Binder variants against glucosamine-6-phosphate deaminase 2

Target, glucosamine-6-phosphate deaminase 2: MRLVILDNYDLASEWAAKYICNRIIQFKPGQDRYFTLGLPTGSTPLGCYKKLIEYHKNGDISFKYVKTFNMDEYVGLPRNHPESYHSYMWNNFFKHIDIDPNNAHILDGNAADLQAECDAFEKKIKEAGGIDLFVGEGSM

Starting minibinder: MKLKLDNIFPIFFRDENGKYPHPLAITIGKDENGKPVEFTKEDIKEIEEEAKKRLEKYKKFLQ

The two are predicted to dock like this:
Amino acid sequence: MRLVILDNYDLASEWAAKYICNRIIQFKPGQDRYFTLGLPTGSTPLGCYKKLIEYHKNGDISFKYVKTFNMDEYVGLPRNHPESYHSYMWNNFFKHIDIDPNNAHILDGNAADLQAECDAFEKKIKEAGGIDLFVGEGSM
Amino acid sequence: MKLKLDNIFPIFFRDENGKYPHPLAITIGKDENGKPVEFTKEDIKEIEEEAKKRLEKYKKFLQ
């Protein structure tokens, strides 16, 4: 385990965002090889998303060949926000970057058949080749 | 000292073998008043144990 200790939330968010960007750039995603990124949905990652948007708008990173998976509902992590996870992720991140909407996958924790929703979500992850980098939410 | 687990951001990177052998965690070293938080060896072990627990919750999605 490597521990990175930073002075505040903004520096932690910046460090995480730079780490994510460097991993994507080093991977060199393209039409034949998508980078698969696991994302948290809670309020904790908002600073990280803000920095990723900033780097994208500056031309430092593209999300065109990135696939994302939000799975916090599946693992039972708490969320305090009343907004739907789909609306939350689009308003705070996806609409501000160049990800293909068909490649942004958000687990529906309110599905009528939650087991079938989870099974379909796992299938999408396997079809993408697994998760290359996962950023977890800090809450328990 | 009382460790706030909400300030821990685990990150898992897949290696060339499809494994996640080197997880990392980002945490905040100052409290809300700007005072340094001292992490004992026991605090570091608790952070590592929490990160490992979270990895187990995700492992079927991570491979």

Every structure and effect reported here was predicted by computation rather than measured.

1. F9K/I11Q altered the binder's first strand, where F9 had rested against target Y9 and T44, and I11 against target Y19, L133 and V135. With these replacements, the modelled complex seemed more loosely bound, and the starting design remained the running best. The candidate could not be placed reliably, though polar side chains plausibly suited this largely hydrophobic surface poorly.

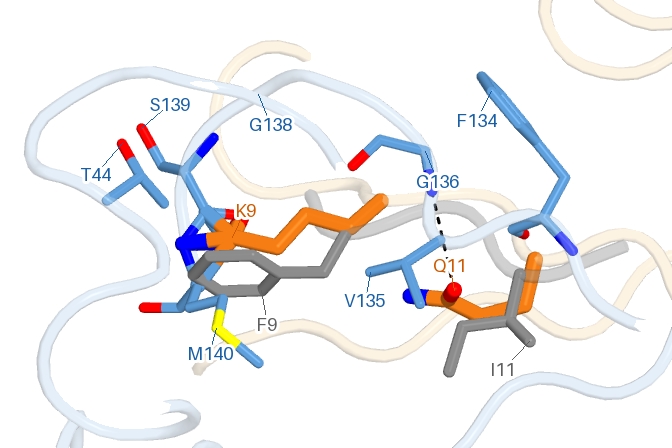
F9K/I11Q near target T44 and V135, with old side chains gray, new ones orange and target residues blue. Throughout, dashed lines are the polar contacts of just the one model drawn; the text counts only contacts that most of the models share.

2. F9L/F13D replaced two first-strand phenylalanines, which had touched target Y9 and T44, and target R23 and L133, respectively. Predicted binding improved, and this candidate became the running best. Binder L9 met target V135, while D13 kept its predecessor's neighbours, hydrogen-bonded to target Y19 and formed a salt bridge with R23. Either the smaller hydrophobe or the polar pairing could have helped.

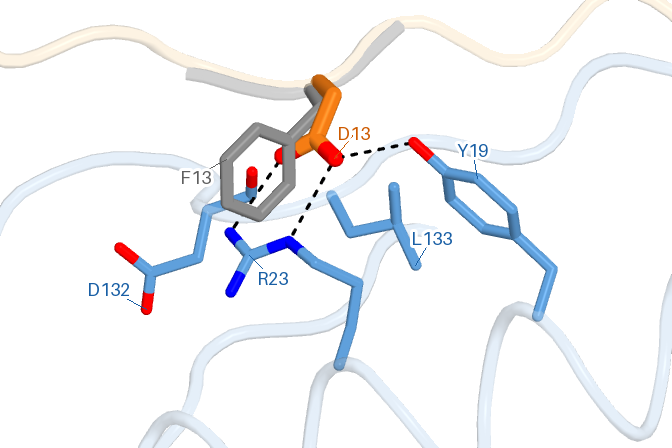
F13D beside target Y19, R23 and L133.

3. D6Y/Y20R changed two loop residues: D6 had grazed target G138 and S139, and Y20 had hydrogen-bonded to the backbone of target I131. Engineered into the running best, the pair loosened predicted binding and was dropped. Binder Y6 reached target N8, and R20 kept the I131 bond. Binder R14, however, lost its backbone bond to target D132 and some packing, a possible cause.

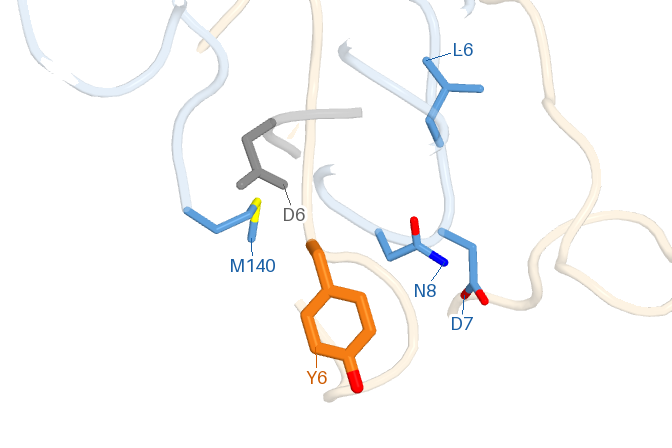
D6Y near target N8, with the old binder laid onto the new pose.

4. F12L/A25T affected both binder strands, where F12 had paired with and leaned on target F134, and A25 had paired with target R2 and V4. Calculations indicated that the candidate disfavored complex formation, and it was set aside. The pose shifted, with binder T25 bonding to the backbone of target M1 and L3 instead. This slip in strand register may have outweighed binder L12's added contact with target M1.

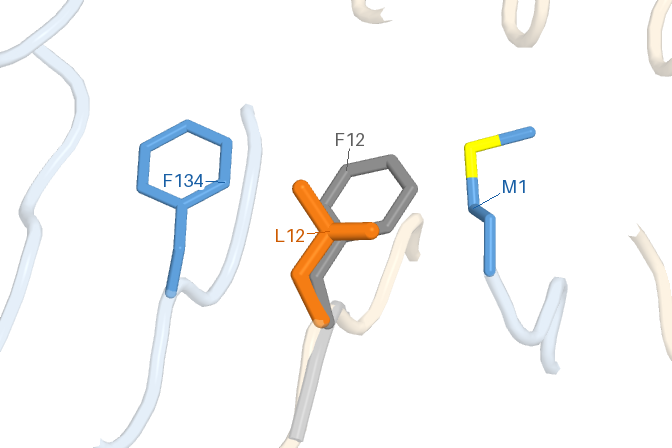
F12L beside target M1 and F134.

5. L9Y/I11V altered first-strand residues that had both touched target V135, with I11 also reaching target Y19 and L133. The modelled complex seemed more loosely bound than the running best, which was retained. The new tyrosine met target T44, E137 and G138, but the shorter valine lost target L133, perhaps leaving that hydrophobic patch underfilled.

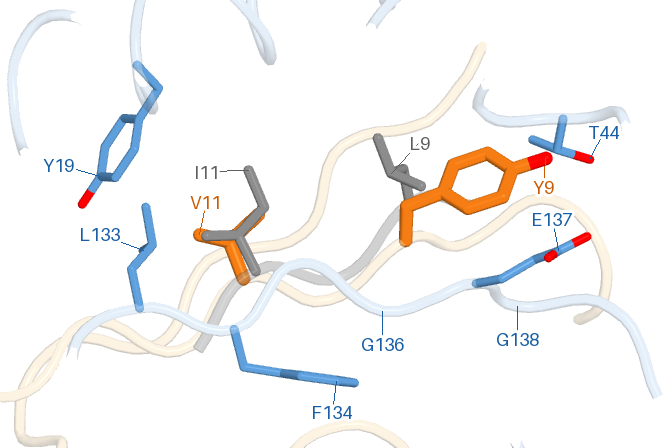
L9Y/I11V near target Y19, T44, L133 and E137.

6. L5K/H22K placed lysines in binder loops, where L5 had only brushed target G138 and H22 had lacked a stable partner. Predicted binding regressed from the running best, and neither was kept. Binder K5 touched target S139, but the pose moved. Lost first-strand packing against target L133 and V135 may explain the decline.

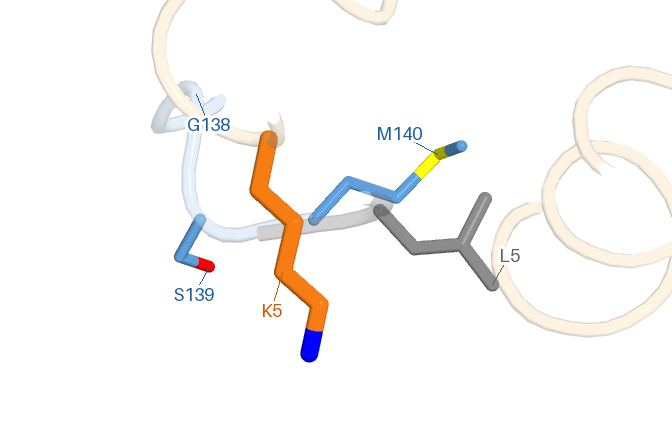
L5K near target G138, S139 and M140.

7. P10V/D13A replaced first-strand P10, backbone-paired with target G136, and D13, which had engaged target Y19, R23 and L133. The pair tightened predicted binding and was carried forward. Binder V10 kept the backbone bond, whereas A13 made little contact, so the salt bridge appeared dispensable. Valine's greater preference for strands may have contributed, as may the move of binder L9 onto target T44 and P45.

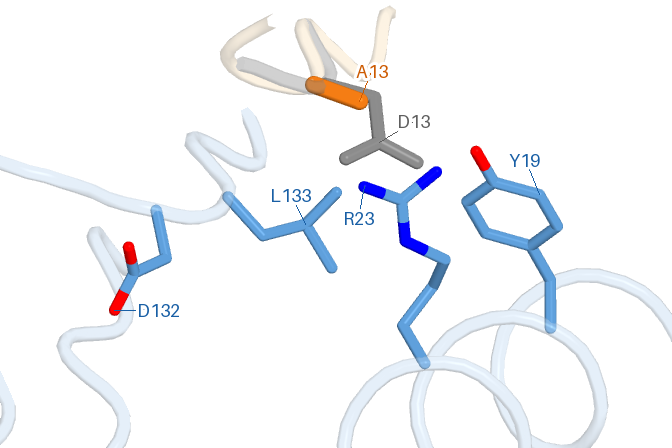
D13A beside target Y19, R23 and L133.

8. R14D/F61K altered a loop and the helix. Binder R14 had formed a salt bridge with target D132 and bonded to the G129 and I131 backbone, while F61 had nestled among target M71, F121, E122 and I125. Calculations indicated that the pair strongly disfavored complex formation, and it was rejected. Binder D14 faced the like charge of target D132, and K61 moved to target Y74 and V75. Both repulsion and a vacated hydrophobic pocket were plausible costs.

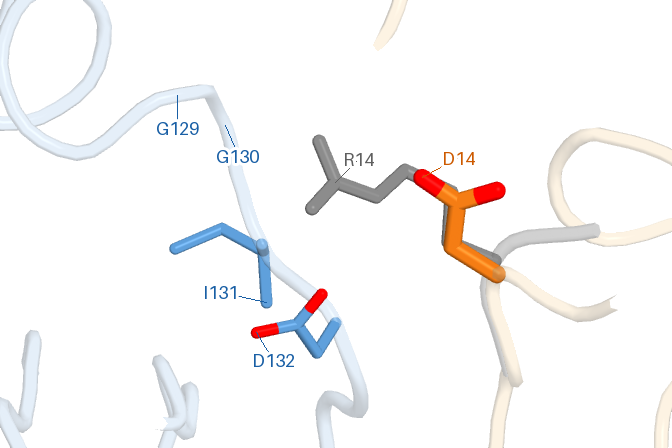
R14D beside target G129 through D132.

9. I26L/K30F changed second-strand I26, which had lain against target helix residues A12, W15 and A16, and loop K30, salt-bridged to target D7. The modelled complex seemed less tightly bound, and the running best stood. Binder L26 added contacts with target V4 and L6, but F30 touched target D7 without complementing its charge, possibly the greater effect.

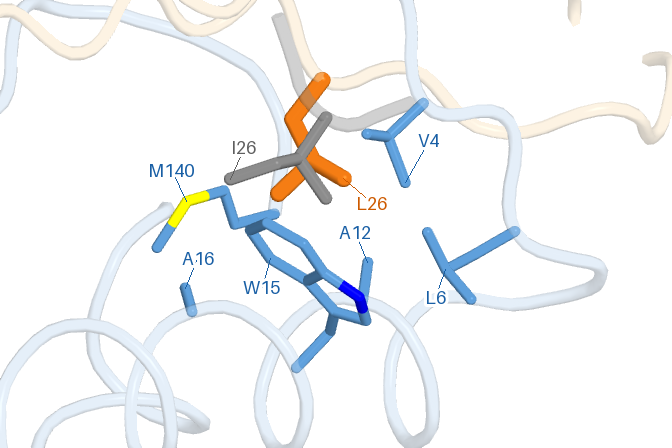
I26L among target V4, L6, A12, W15 and A16.

10. V10K/L24P replaced one residue in each strand: V10 had paired with target G136, and L24 had contacted target R2, W15 and Y19. Predicted binding fell far below the running best, and the candidate was discarded. Binder K10 kept its backbone bond, while P24 lost target R2. Proline, with its constrained backbone and missing amide hydrogen, may have strained the strand, although its effect was not isolated.

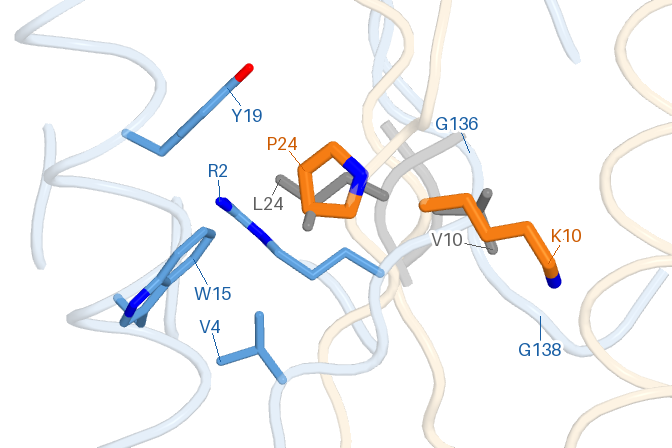
V10K/L24P near target R2, W15, Y19 and G136.

11. V10F/R14K enlarged the strand residue paired with target G136 and shortened the loop residue gripping target G129 through D132. Introduced into the running best, the pair roughly preserved predicted binding and was not adopted. Binder F10 gained packing against target E137 and G138. Binder K14 still bonded to target G129 but lost the salt bridge, so the effects may have been small or offsetting.

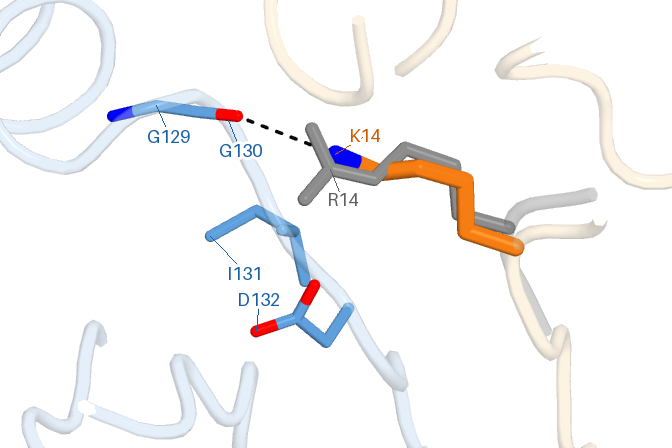
R14K beside target G129 through D132.

12. R14D/E48W reversed the loop charge facing target D132 and enlarged a helix residue that had touched target M1. Calculations indicated that complex formation was strongly disfavored, and the running best was unchanged. No dependable pose emerged. Because candidate 8 shared R14D and also fared very poorly, repulsion from target D132 was a reasonable suspect.

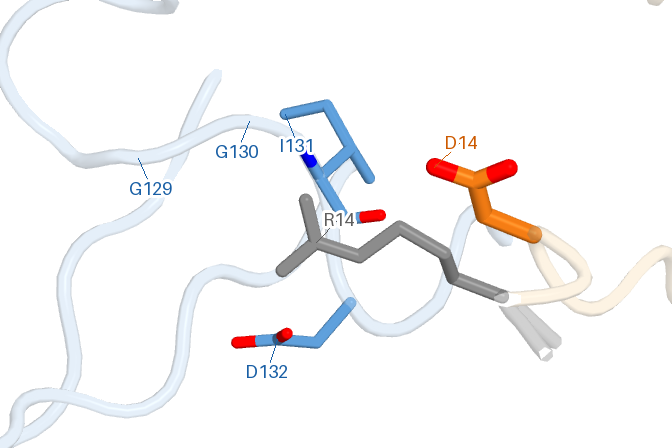
R14D near target D132, with the variant laid onto the earlier design's pose.

13. F12M/G29Y replaced first-strand F12, which had lain against target F134, and loop G29, backbone-bonded to target L6. The modelled complex seemed more loosely bound, and both were dropped. Binder M12 preserved the F134 contacts, but Y29 lost its backbone bond and neighbouring K30 lost its salt bridge to target D7. The loop may have depended on glycine's small size and flexibility.

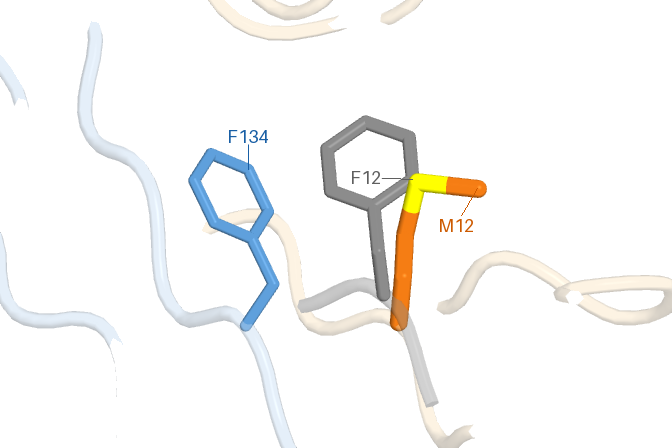
F12M beside target F134.

14. V10F/R54I changed first-strand V10, paired with target G136, and helix R54, hydrogen-bonded to the backbone of target E137. Predicted binding improved greatly, making this the running best. Binder F10 added packing against target G138, and D6 reached target M140, while I54 only skimmed target F134 and E137. The neutral result with V10F in candidate 11 pointed toward R54I or the combination, but the contacts did not explain so large a gain.

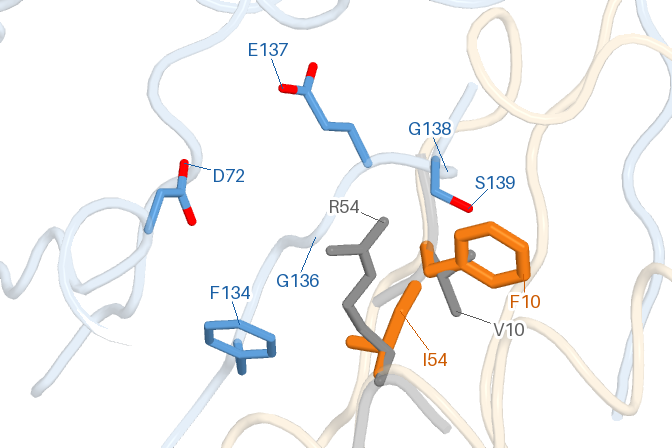
V10F/R54I near target F134, G136, E137 and G138.

15. T27Y/F61L altered second-strand T27, which had paired with target V4 and L6 and touched L3 and I5, and helix F61, seated among target M71, Y74, F121, E122 and I125. Built into the running best, the pair weakened predicted binding and was not kept. Binder Y27 retained only the bond to target V4. Binder L61 kept its neighbours, but K60 lost salt bridges to target D119 and E122. Either disturbance could have been responsible.

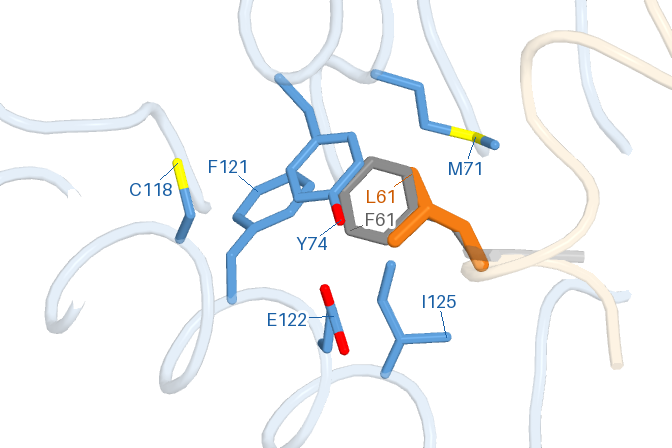
F61L among target M71, Y74, F121, E122 and I125.

16. I8Y/A25E replaced loop I8, backbone-bonded to target G138, and second-strand A25, paired with target R2 and V4. Calculations indicated that the candidate greatly disfavored complex formation, and it was rejected. Binder Y8 gave up its backbone bond for contacts around target S13 and T44. Binder E25 stayed paired but pressed against target L3. A displaced loop and a charge beside a hydrophobic residue were both possible penalties.

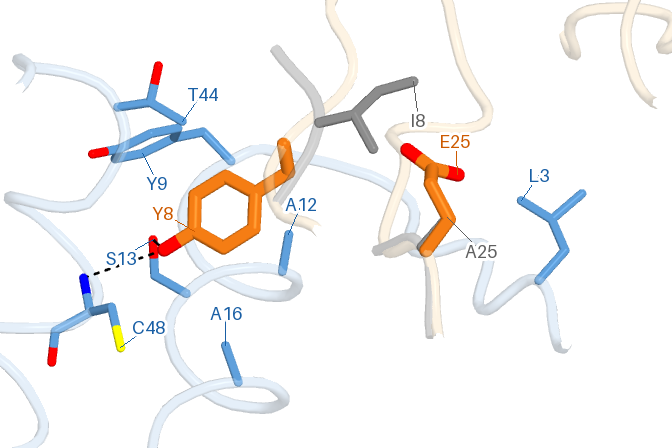
I8Y/A25E near target L3, S13, T44 and C48.

17. L9Y/I28T changed first-strand L9, which had touched target T44, P45 and E137, and second-strand I28, which had touched target N8 and Y9. The modelled complex seemed far more loosely bound, so the running best stood. In a shifted pose, the tyrosine lay against target R2, W15 and Y19, and the threonine made little contact. Aliphatic residues at these positions may have helped locate the strands.

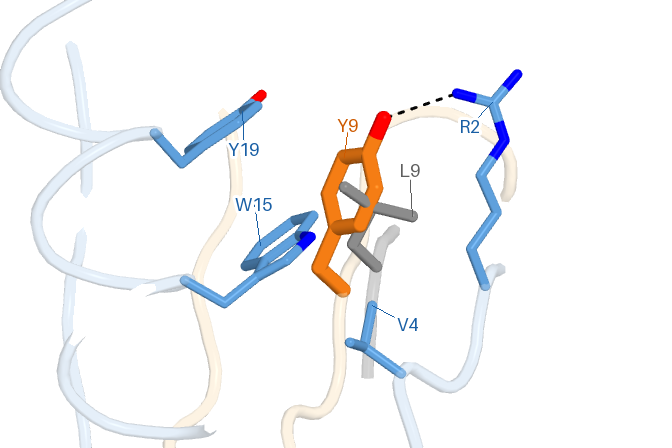
L9Y near target R2, W15 and Y19, with the old binder laid onto the new pose.

18. R14K/I28V conservatively replaced the loop residue engaging target G129 through D132 and the strand residue touching target N8 and Y9. Predicted binding was essentially unchanged, and the running best was retained. Binder V28 kept both neighbours, and K14 kept bonds to the backbone of target G129 and D132. As in candidate 11, lysine appeared adequate without the salt bridge.

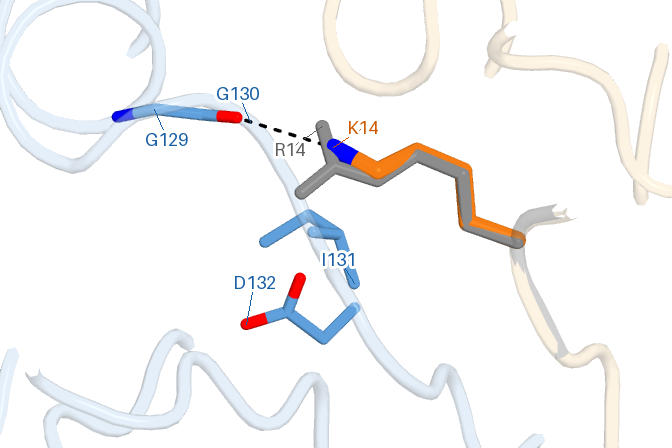
R14K near target G129, I131 and D132.

19. L9Q/K30R replaced first-strand L9, which had rested on target T44, P45 and E137, and loop K30, the partner of target D7. Engineered into the running best, the pair loosened predicted binding and was dropped. The binder adopted a different pose, with Q9 hydrogen-bonded to target Y19 and R30 salt-bridged to target D132. Losing the leucine may have destabilized the earlier arrangement, though the arginine could also have contributed.

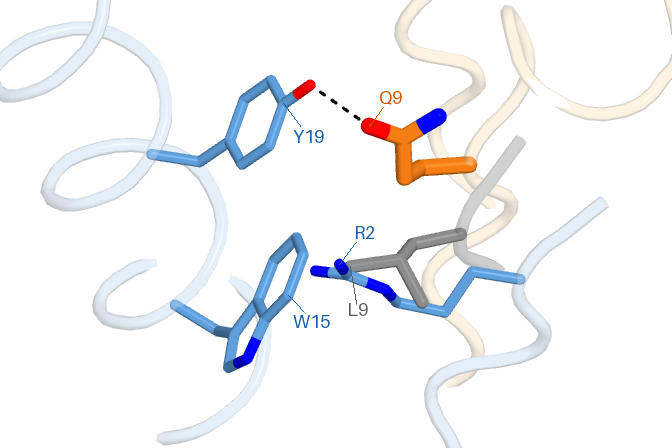
L9Q near target R2 and Y19, with the old binder laid onto the new pose.

Candidate 14 was the best overall, carrying F9L/P10F/F13A/R54I relative to the start. Its interface was modelled with confidence, and its predicted binding was far better than the starting design's.

Final sequence: MKLKLDNILFIFARDENGKYPHPLAITIGKDENGKPVEFTKEDIKEIEEEAKKILEKYKKFLQ

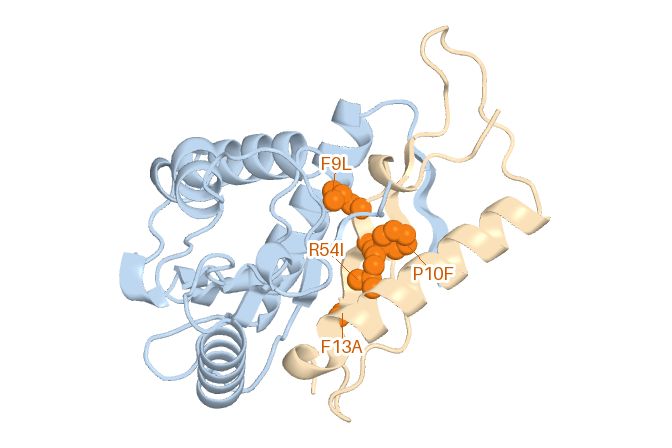
The final complex, with the target pale blue, the binder pale orange and side chains differing from the start as orange spheres.

The predictions favored a binder that paired one strand (residues 9–12) with target F134–G136 and another (24–28) with target R2–L6. Their preferred side chains were mostly hydrophobic: binder L9, F10, I11, F12, L24, I26, and isoleucine or valine at 28, alongside compact A25, T27 and G29. Positive residues were favored at binder 14 and 30, facing target D132 and D7. On the binder helix, the best model seated F61 among target M71, F121 and I125, with K60 beside target D119 and E122. Alanine sufficed at binder 13, and position 54 needed no charge.

Because replacements came in pairs, individual liabilities remained inferences. The predictions most strongly disfavored candidates carrying aspartate at binder 14, or the pairs V10K/L24P, I8Y/A25E and L9Y/I28T. They also argued against polar residues at binder 9 and 11, bulky rings at 27 and 29, and added contacts that came at the expense of backbone pairing.